Q: What is the starting design, and how does it sit on its target?

A: The target is a Streptomyces protein containing a maltogenic amylase-like C-terminal domain: MLAFLREYEDDLVLCVHNFSRFAQPTELDLRTYDGRHPVELIGGVRFPAIGELPYLLTLQGHGFYWFRLTRVASRIGRR

The binder is a nanobody, and it starts as: EVQLVESGGGLVQTGDSLRLSCAASGSVLSNNDVAWFRQAPGKQRELVARVSSSGSTQYADFAKVRFTISRDTAKQTVYLQMSSLRPEDTAVYYCAVLLNLRLYWGQGTQVTVSS

In silico complex, binder last:
Amino acid sequence: MLAFLREYEDDLVLCVHNFSRFAQPTELDLRTYDGRHPVELIGGVRFPAIGELPYLLTLQGHGFYWFRLTRVASRIGRR
Amino acid sequence: EVQLVESGGGLVQTGDSLRLSCAASGSVLSNNDVAWFRQAPGKQRELVARVSSSGSTQYADFAKVRFTISRDTAKQTVYLQMSSLRPEDTAVYYCAVLLNLRLYWGQGTQVTVSS
Repeated sequence: MLAFLREYEDDLVLCVHNFSRFAQPTELDLRTYDGRHPVELIGGVRFPAIGELPYLLTLQGHGFYWFRLTRVASRIGRR
Repeated sequence: EVQLVESGGGLVQTGDSLRLSCAASGSVLSNNDVAWFRQAPGKQRELVARVSSSGSTQYADFAKVRFTISRDTAKQTVYLQMSSLRPEDTAVYYCAVLLNLRLYWGQGTQVTVSS
């Protein structure tokens, strides 16, 4: 299991890869990113928001997730 | 605009080798993570191999001995050298790049391995 973050300007992408043929659960410490929610880059599926608890994912054999970690918009003001 | 083009697929026999190429316009493949995926009919797309921006490589367990991913920055091309091919390697092979945190896929190249 390989997990890492990529950062460009104000964007964050979390990459998680399972190189094994076996489905594998993983617990990621994402507490630094509390208040963001992962959105898959491929299908656009929104995952539950990151909080204080370990972030649980299960990856299929040879599976992957590439997530944009987006802030929950607390305020979208008019300019 | 980013364009990825896979090539090098074809019909081969068990035990043969193939080299797949992933070409991109511009300098897209120089400083970005690139990965190969494959998808057989009726199955989910699965990770085959990746090469990081720093040049480190990782392989799915089925690929670790038989396949090699490499990058040629002068040609802006990433390769997947496949050896000892088996019928279960039959799939469409895709390359993907994460450029400025945007995901780009190629259209894929078909690899068919007959017994």

Numbering runs sequentially along each chain, with no antibody scheme. Every structure and outcome here is computed, not measured in a laboratory.

The nanobody lies against the target's strands and nearby loops, using both its framework and its CDR loops. Framework residues F37, E46, L47 and D61 meet a patch that includes the target's H17, F19, H62, F64 and W66. In CDR1, D33 forms a salt bridge with target R6, while CDR3 reaches the target's Y8, V13 and I42.

Q: The first round swaps Y to L at position 59, in CDR2. What happens?

A: The swap is predicted to boost binding and is kept. Either side chain only grazes target F19. Elsewhere, binder A35 gains contact with target W66 and binder R50 with target H17, while binder A60 leaves target H62. The benefit may be indirect, as position 59's own contact doesn't explain it.

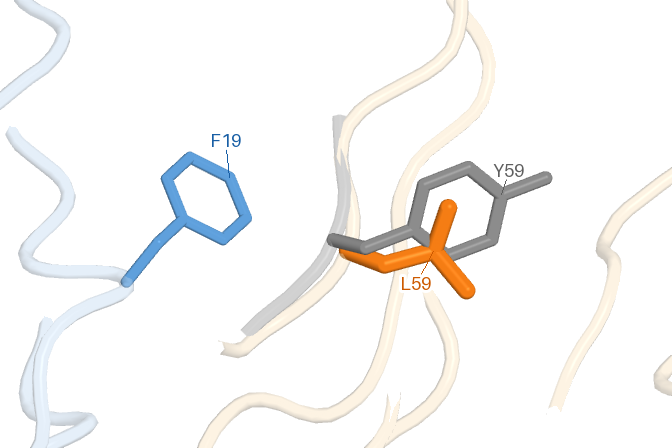
Y to L at binder position 59 beside target F19, with the old side chain gray, the new one orange and target residues blue. These views use one predicted model apiece and draw its polar contacts as dashes; a bond that most other predictions lack is treated as absent in the text.

Q: What about L to T at position 59 together with L to F at position 98, in CDR3?

A: The pair comes out far behind in the prediction and is dropped. Binder L98 had rested against target V13, but now the nanobody cannot be placed with confidence. A ring might crowd that spot, though neither swap can be blamed separately.

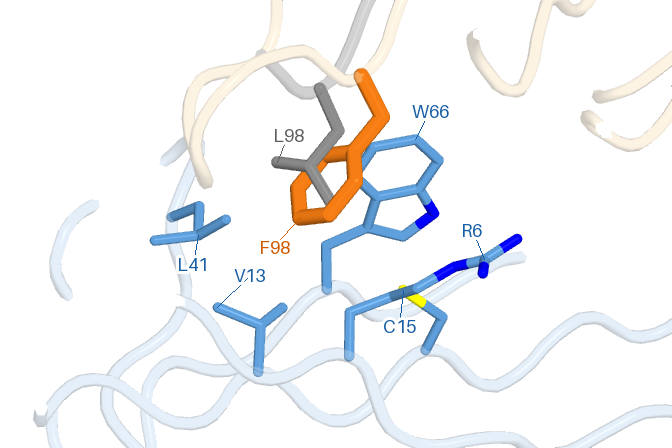
L to F at binder position 98, with target R6, V13, C15, L41 and W66.

Q: And L to T at position 103, also in CDR3?

A: The prediction is essentially unchanged, so leucine stays. It lies against target L41, I42 and W66, and the smaller threonine keeps two of these, losing I42. Binder A35 also leaves target W66. This hydrophobic patch seems to tolerate a shorter, more polar partner.

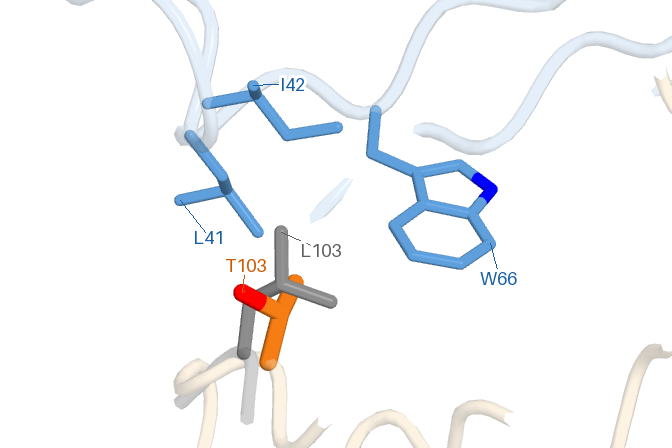
L to T at binder position 103, with target L41, I42 and W66.

Q: How does L to F at position 101, in the same loop, fare?

A: It is strongly disfavored by the calculation and set aside. Leucine nestles among target R6, E7, Y8, D11, L12 and V13, with a backbone hydrogen bond to target R68. With phenylalanine, no reliable binding arrangement emerges, suggesting that a rigid ring fits this niche poorly.

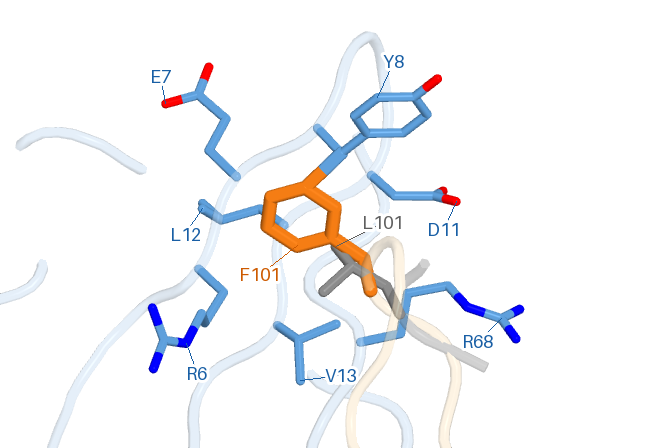
L to F at binder position 101, with target R6, E7, Y8, D11, L12, V13 and R68.

Q: What does Q to I at position 58, in CDR2, do?

A: It is predicted to diminish binding sharply, so glutamine stays. Glutamine lies against target L2 and F19, which might seem to invite a hydrophobic residue, yet isoleucine leaves the complex uncertain. Its branching near the backbone may be awkward, but the contacts don't settle the cause.

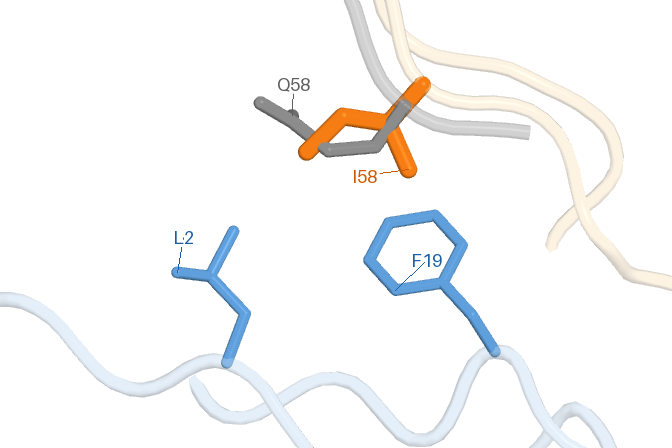
Q to I at binder position 58, with target L2 and F19.

Q: The next round pairs R to L at position 50, in CDR2, with L to Y at position 99, in CDR3. What is the result?

A: Together they come out ahead in the prediction, and both join the best design so far. Arginine had touched target L2, F4, H17 and F19 while holding its positive charge near target R6. Leucine keeps F4, H17 and F19 without that repulsion. Binder S53 now hydrogen-bonds to target R6 and binder D33 meets target F4, though binder F37 leaves target W66 and binder Q58 leaves target L2.

Position 99 makes no lasting contact either way. Relief of the charge clash is a plausible explanation, but the two swaps share the credit.

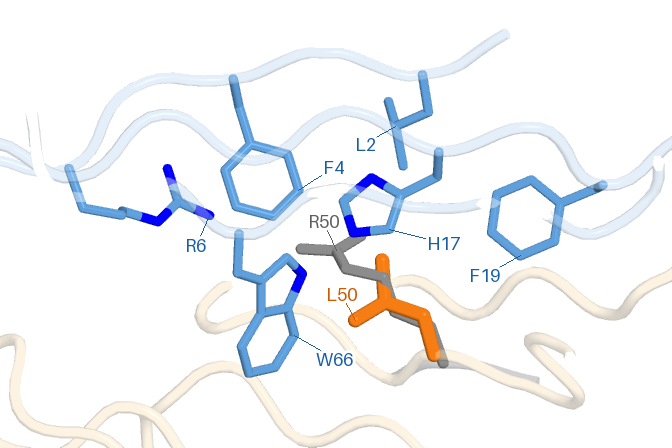
R to L at binder position 50, with target L2, F4, R6, H17, F19 and W66.

Q: What about L to P at position 50 with A to M at position 96, in CDR3?

A: The calculation heavily disfavors this pair, and it is discarded. Binder L50 had lain against target F4, H17 and F19, and binder A96 against target W66; now there is no trustworthy placement. Proline could distort the binder's strand, or methionine could be too bulky, or both.

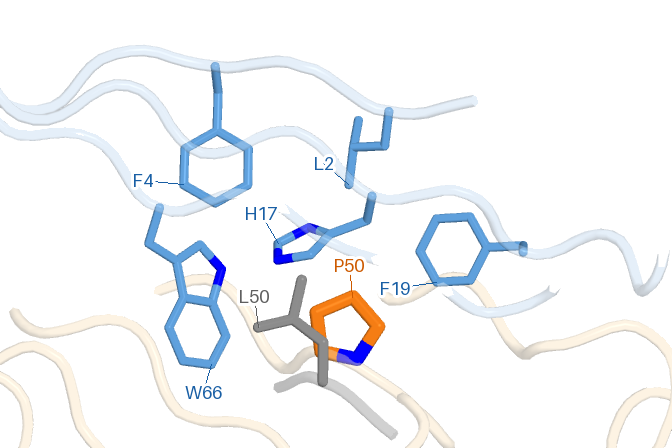
L to P at binder position 50, with target L2, F4, H17, F19 and W66.

Q: And L to D at position 59?

A: That comes out behind in the prediction, so leucine remains. Both residues merely brush target F19. A negative charge may suit these surroundings poorly, but no contact change accounts for the drop.

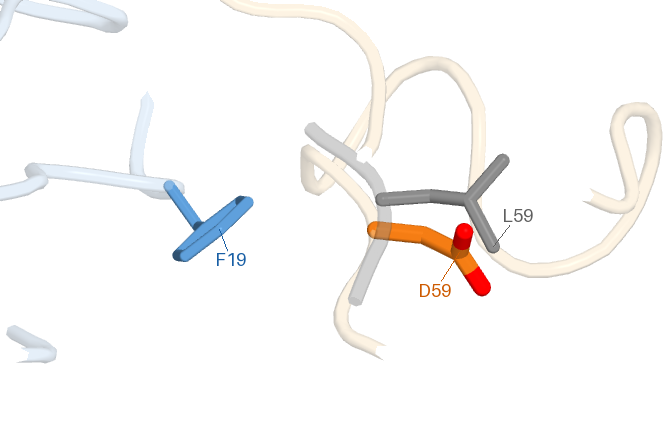
L to D at binder position 59, with target F19.

Q: How does N to Y at position 100, in CDR3, turn out?

A: It is favored by the calculation and carried forward. Asparagine and tyrosine both lie against target Y8. A ring offers more surface, but with the same partner before and after, the reason for the gain is uncertain.

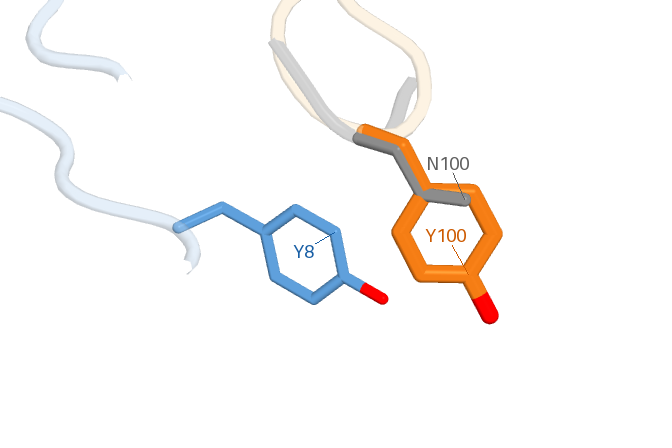
N to Y at binder position 100, with target Y8.

Q: What comes of A to Y at position 35, in CDR1?

A: This swap is predicted to boost binding and enters the best design so far. Alanine touched only target W66. Tyrosine presses against both H17 and W66 on the target and hydrogen-bonds to each. Their rings carry nitrogens, so a ring with a hydroxyl plausibly satisfies both shape and polarity.

The neighbors adjust too. Binder F37 and W105 gain contact with target W66 as binder A96 loses it, binder L98 meets target R6, and binder R45 and L47 leave target F64.

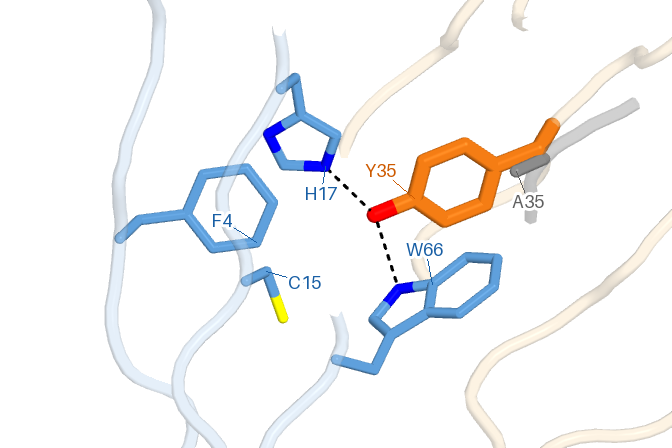
A to Y at binder position 35, with target F4, C15, H17 and W66.

Q: What about L to N at position 50?

A: It falls far behind in the prediction and is not kept. Leucine sits against target F4 and F19, whereas asparagine only skims F19. Binder Q58 regains target L2, evidently without compensating. These two aromatic rings appear to prefer a nonpolar partner to a small amide.

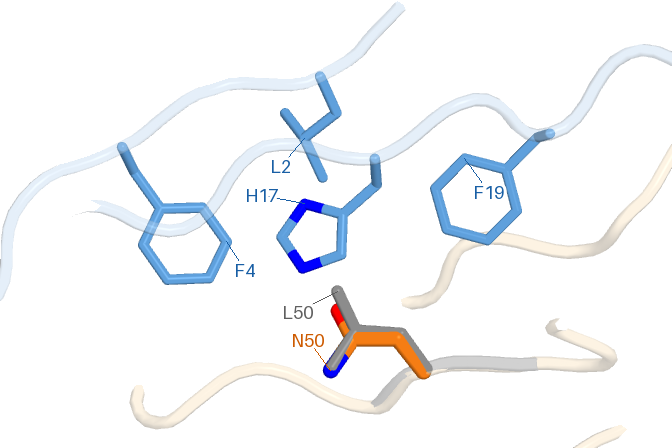
L to N at binder position 50, with target L2, F4, H17 and F19.

Q: And L to Y at position 59, restoring the starting residue?

A: The prediction hardly moves, and leucine is retained. Contact with target F19 stays marginal, while binder L47 picks up target F64 and binder Q58 target L2. Leucine's earlier advantage seems to depend on the rest of the design.

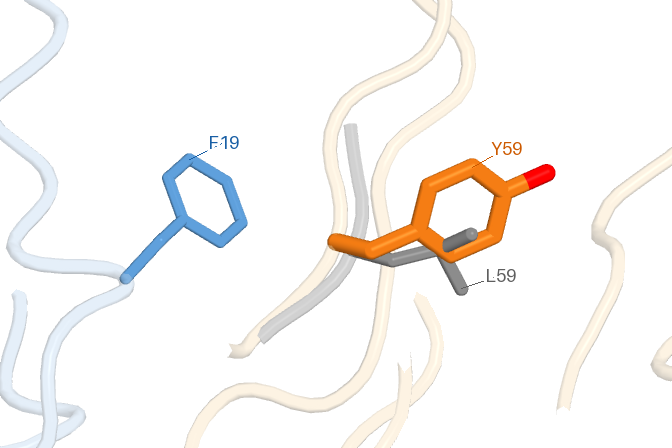
L to Y at binder position 59, with target F19.

Q: What does D to P at position 33, in CDR1, do?

A: It is predicted to diminish binding, so aspartate stays. Proline touches target F4, as aspartate does, and rests against target R6, but cannot form the salt bridge. Binder N31 gains a backbone hydrogen bond to that arginine, apparently too little to replace the charge pairing.

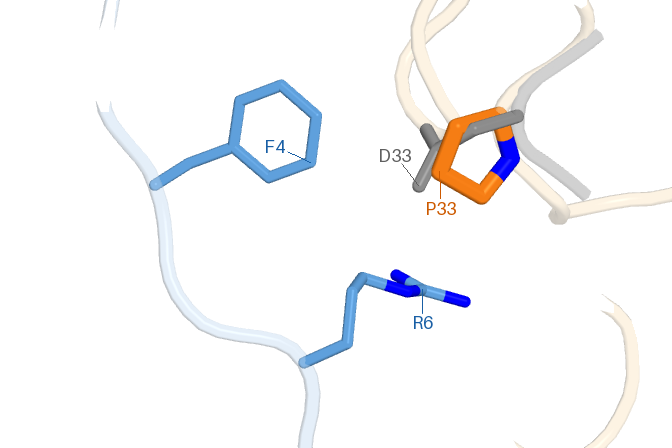
D to P at binder position 33, with target F4 and R6.

Q: How about Y to F at position 100?

A: The calculation rates the two about equally, and tyrosine stays. Both rings rest on target Y8, so the hydroxyl looks dispensable.

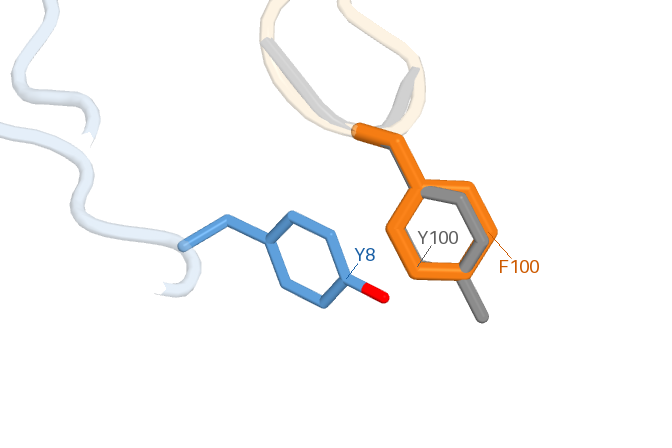
Y to F at binder position 100, with target Y8.

Q: And Y to N at that position?

A: This also comes out level in the prediction, so tyrosine remains. Asparagine still meets target Y8; binder L103 gains target L41, and binder E46 loses its packing against target H62. The earlier benefit of tyrosine is not evident now that binder Y35 is present, so a ring here is no general requirement.

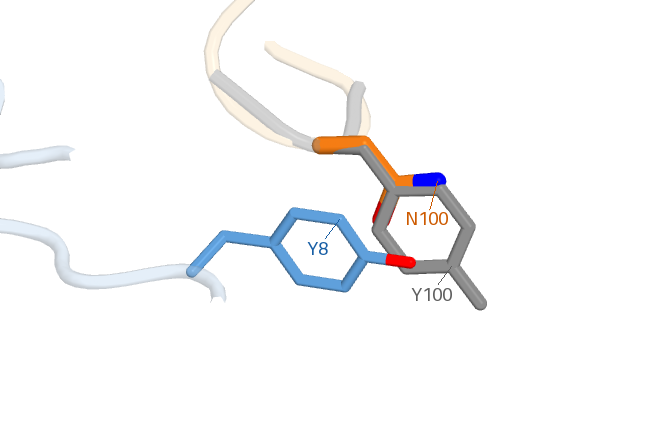
Y to N at binder position 100, with target Y8.

Q: What happens with S to N at position 52, in CDR2?

A: Predicted binding is about the same, and serine is kept. Both small polar residues sit at the fringe of target R6, and the amide adds no firm interaction.

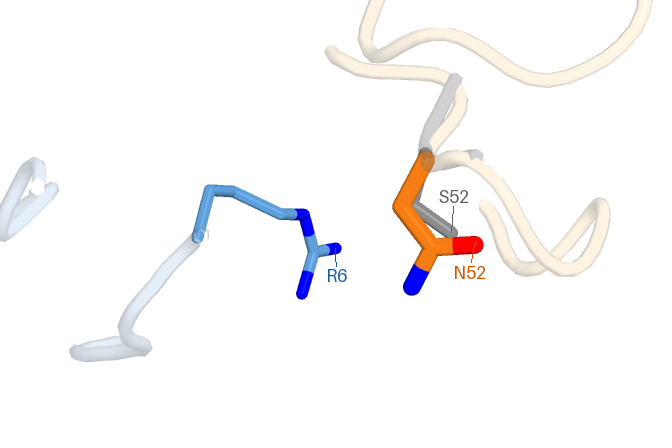
S to N at binder position 52, with target R6.

Q: How does L to F at position 101 fare in the best design so far?

A: It is disfavored by the calculation, though less severely than before, and leucine stays. This time the complex can be modelled. Phenylalanine touches only target D11 and R68, giving up R6, E7, Y8, L12, V13 and the backbone hydrogen bond, while binder L98 picks up target V13. The ring seems unable to settle where leucine does.

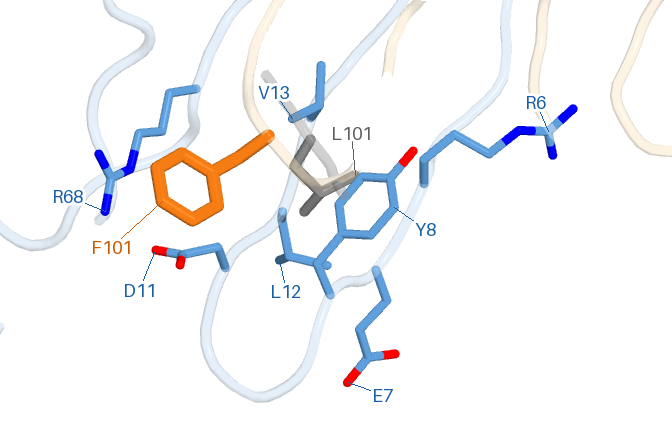
L to F at binder position 101, with target R6, E7, Y8, D11, L12, V13 and R68.

Q: And R to K at position 102, in CDR3?

A: It makes no appreciable difference to the prediction, so arginine remains. The charge is preserved, and neither side chain touches the target consistently.

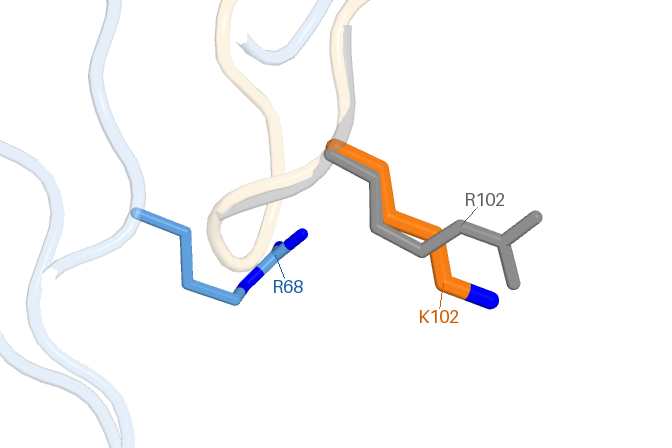
R to K at binder position 102, with target R68.

Q: What about Y to N at position 35 together with L to Y at position 59?

A: The pair is predicted to diminish binding greatly and is dropped. At position 35, asparagine still touches target W66 but loses target H17 and both hydrogen bonds. Binder L50 shifts from target F19 to H17, binder S53 loses its bond to target R6, and binder W105 leaves target W66, although binder A96 and R45 regain target W66 and F64, respectively.

Position 59 still only grazes target F19, and that swap alone was neutral in this same design. The loss of binder Y35 is therefore the likely cause.

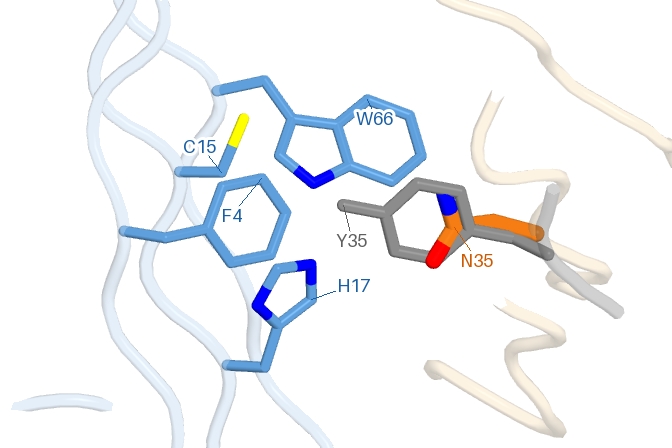
Y to N at binder position 35, with target F4, C15, H17 and W66.

Q: Which design is best overall?

A: The one from round ten, carrying Y35, L50, L59, Y99 and Y100. It comes out far ahead of the start in the prediction, with a confidently modelled interface: EVQLVESGGGLVQTGDSLRLSCAASGSVLSNNDVYWFRQAPGKQRELVALVSSSGSTQLADFAKVRFTISRDTAKQTVYLQMSSLRPEDTAVYYCAVLYYLRLYWGQGTQVTVSS

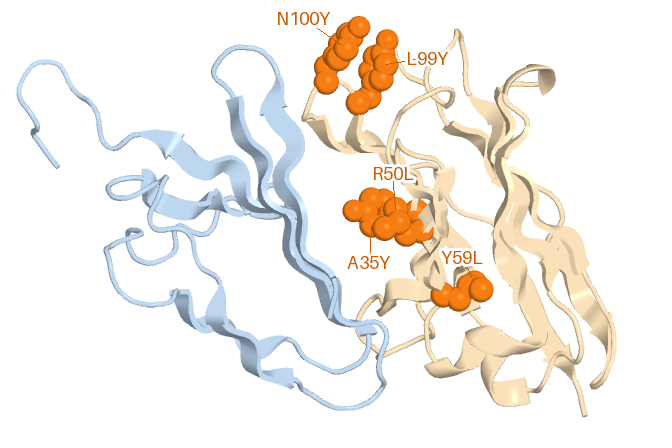
The whole final complex, with the target pale blue, the binder pale orange and side chains that differ from the start as orange spheres.

Q: What does this target want from a binder?

A: The predictions favor tyrosine at binder position 35, packing and hydrogen-bonding with target H17 and W66, and leucine at 50, against target F4 and F19. They favor aspartate at 33 to pair with target R6, leucine at 101 for the niche between target R6 and V13, and glutamine over isoleucine at 58. Framework residues F37, E46, L47, D61 and F62 also hold the modelled interface, around target F19, H62, F64 and W66, though no round varies them.

Binder positions 52, 102 and 103 tolerate the swaps tried, and the gains at 59 and 100 depend on context. The predictions argue against asparagine at 35 or 50, proline at 33, aspartate at 59, phenylalanine at 101 and, less certainly, a positive charge at 50 beside target R6.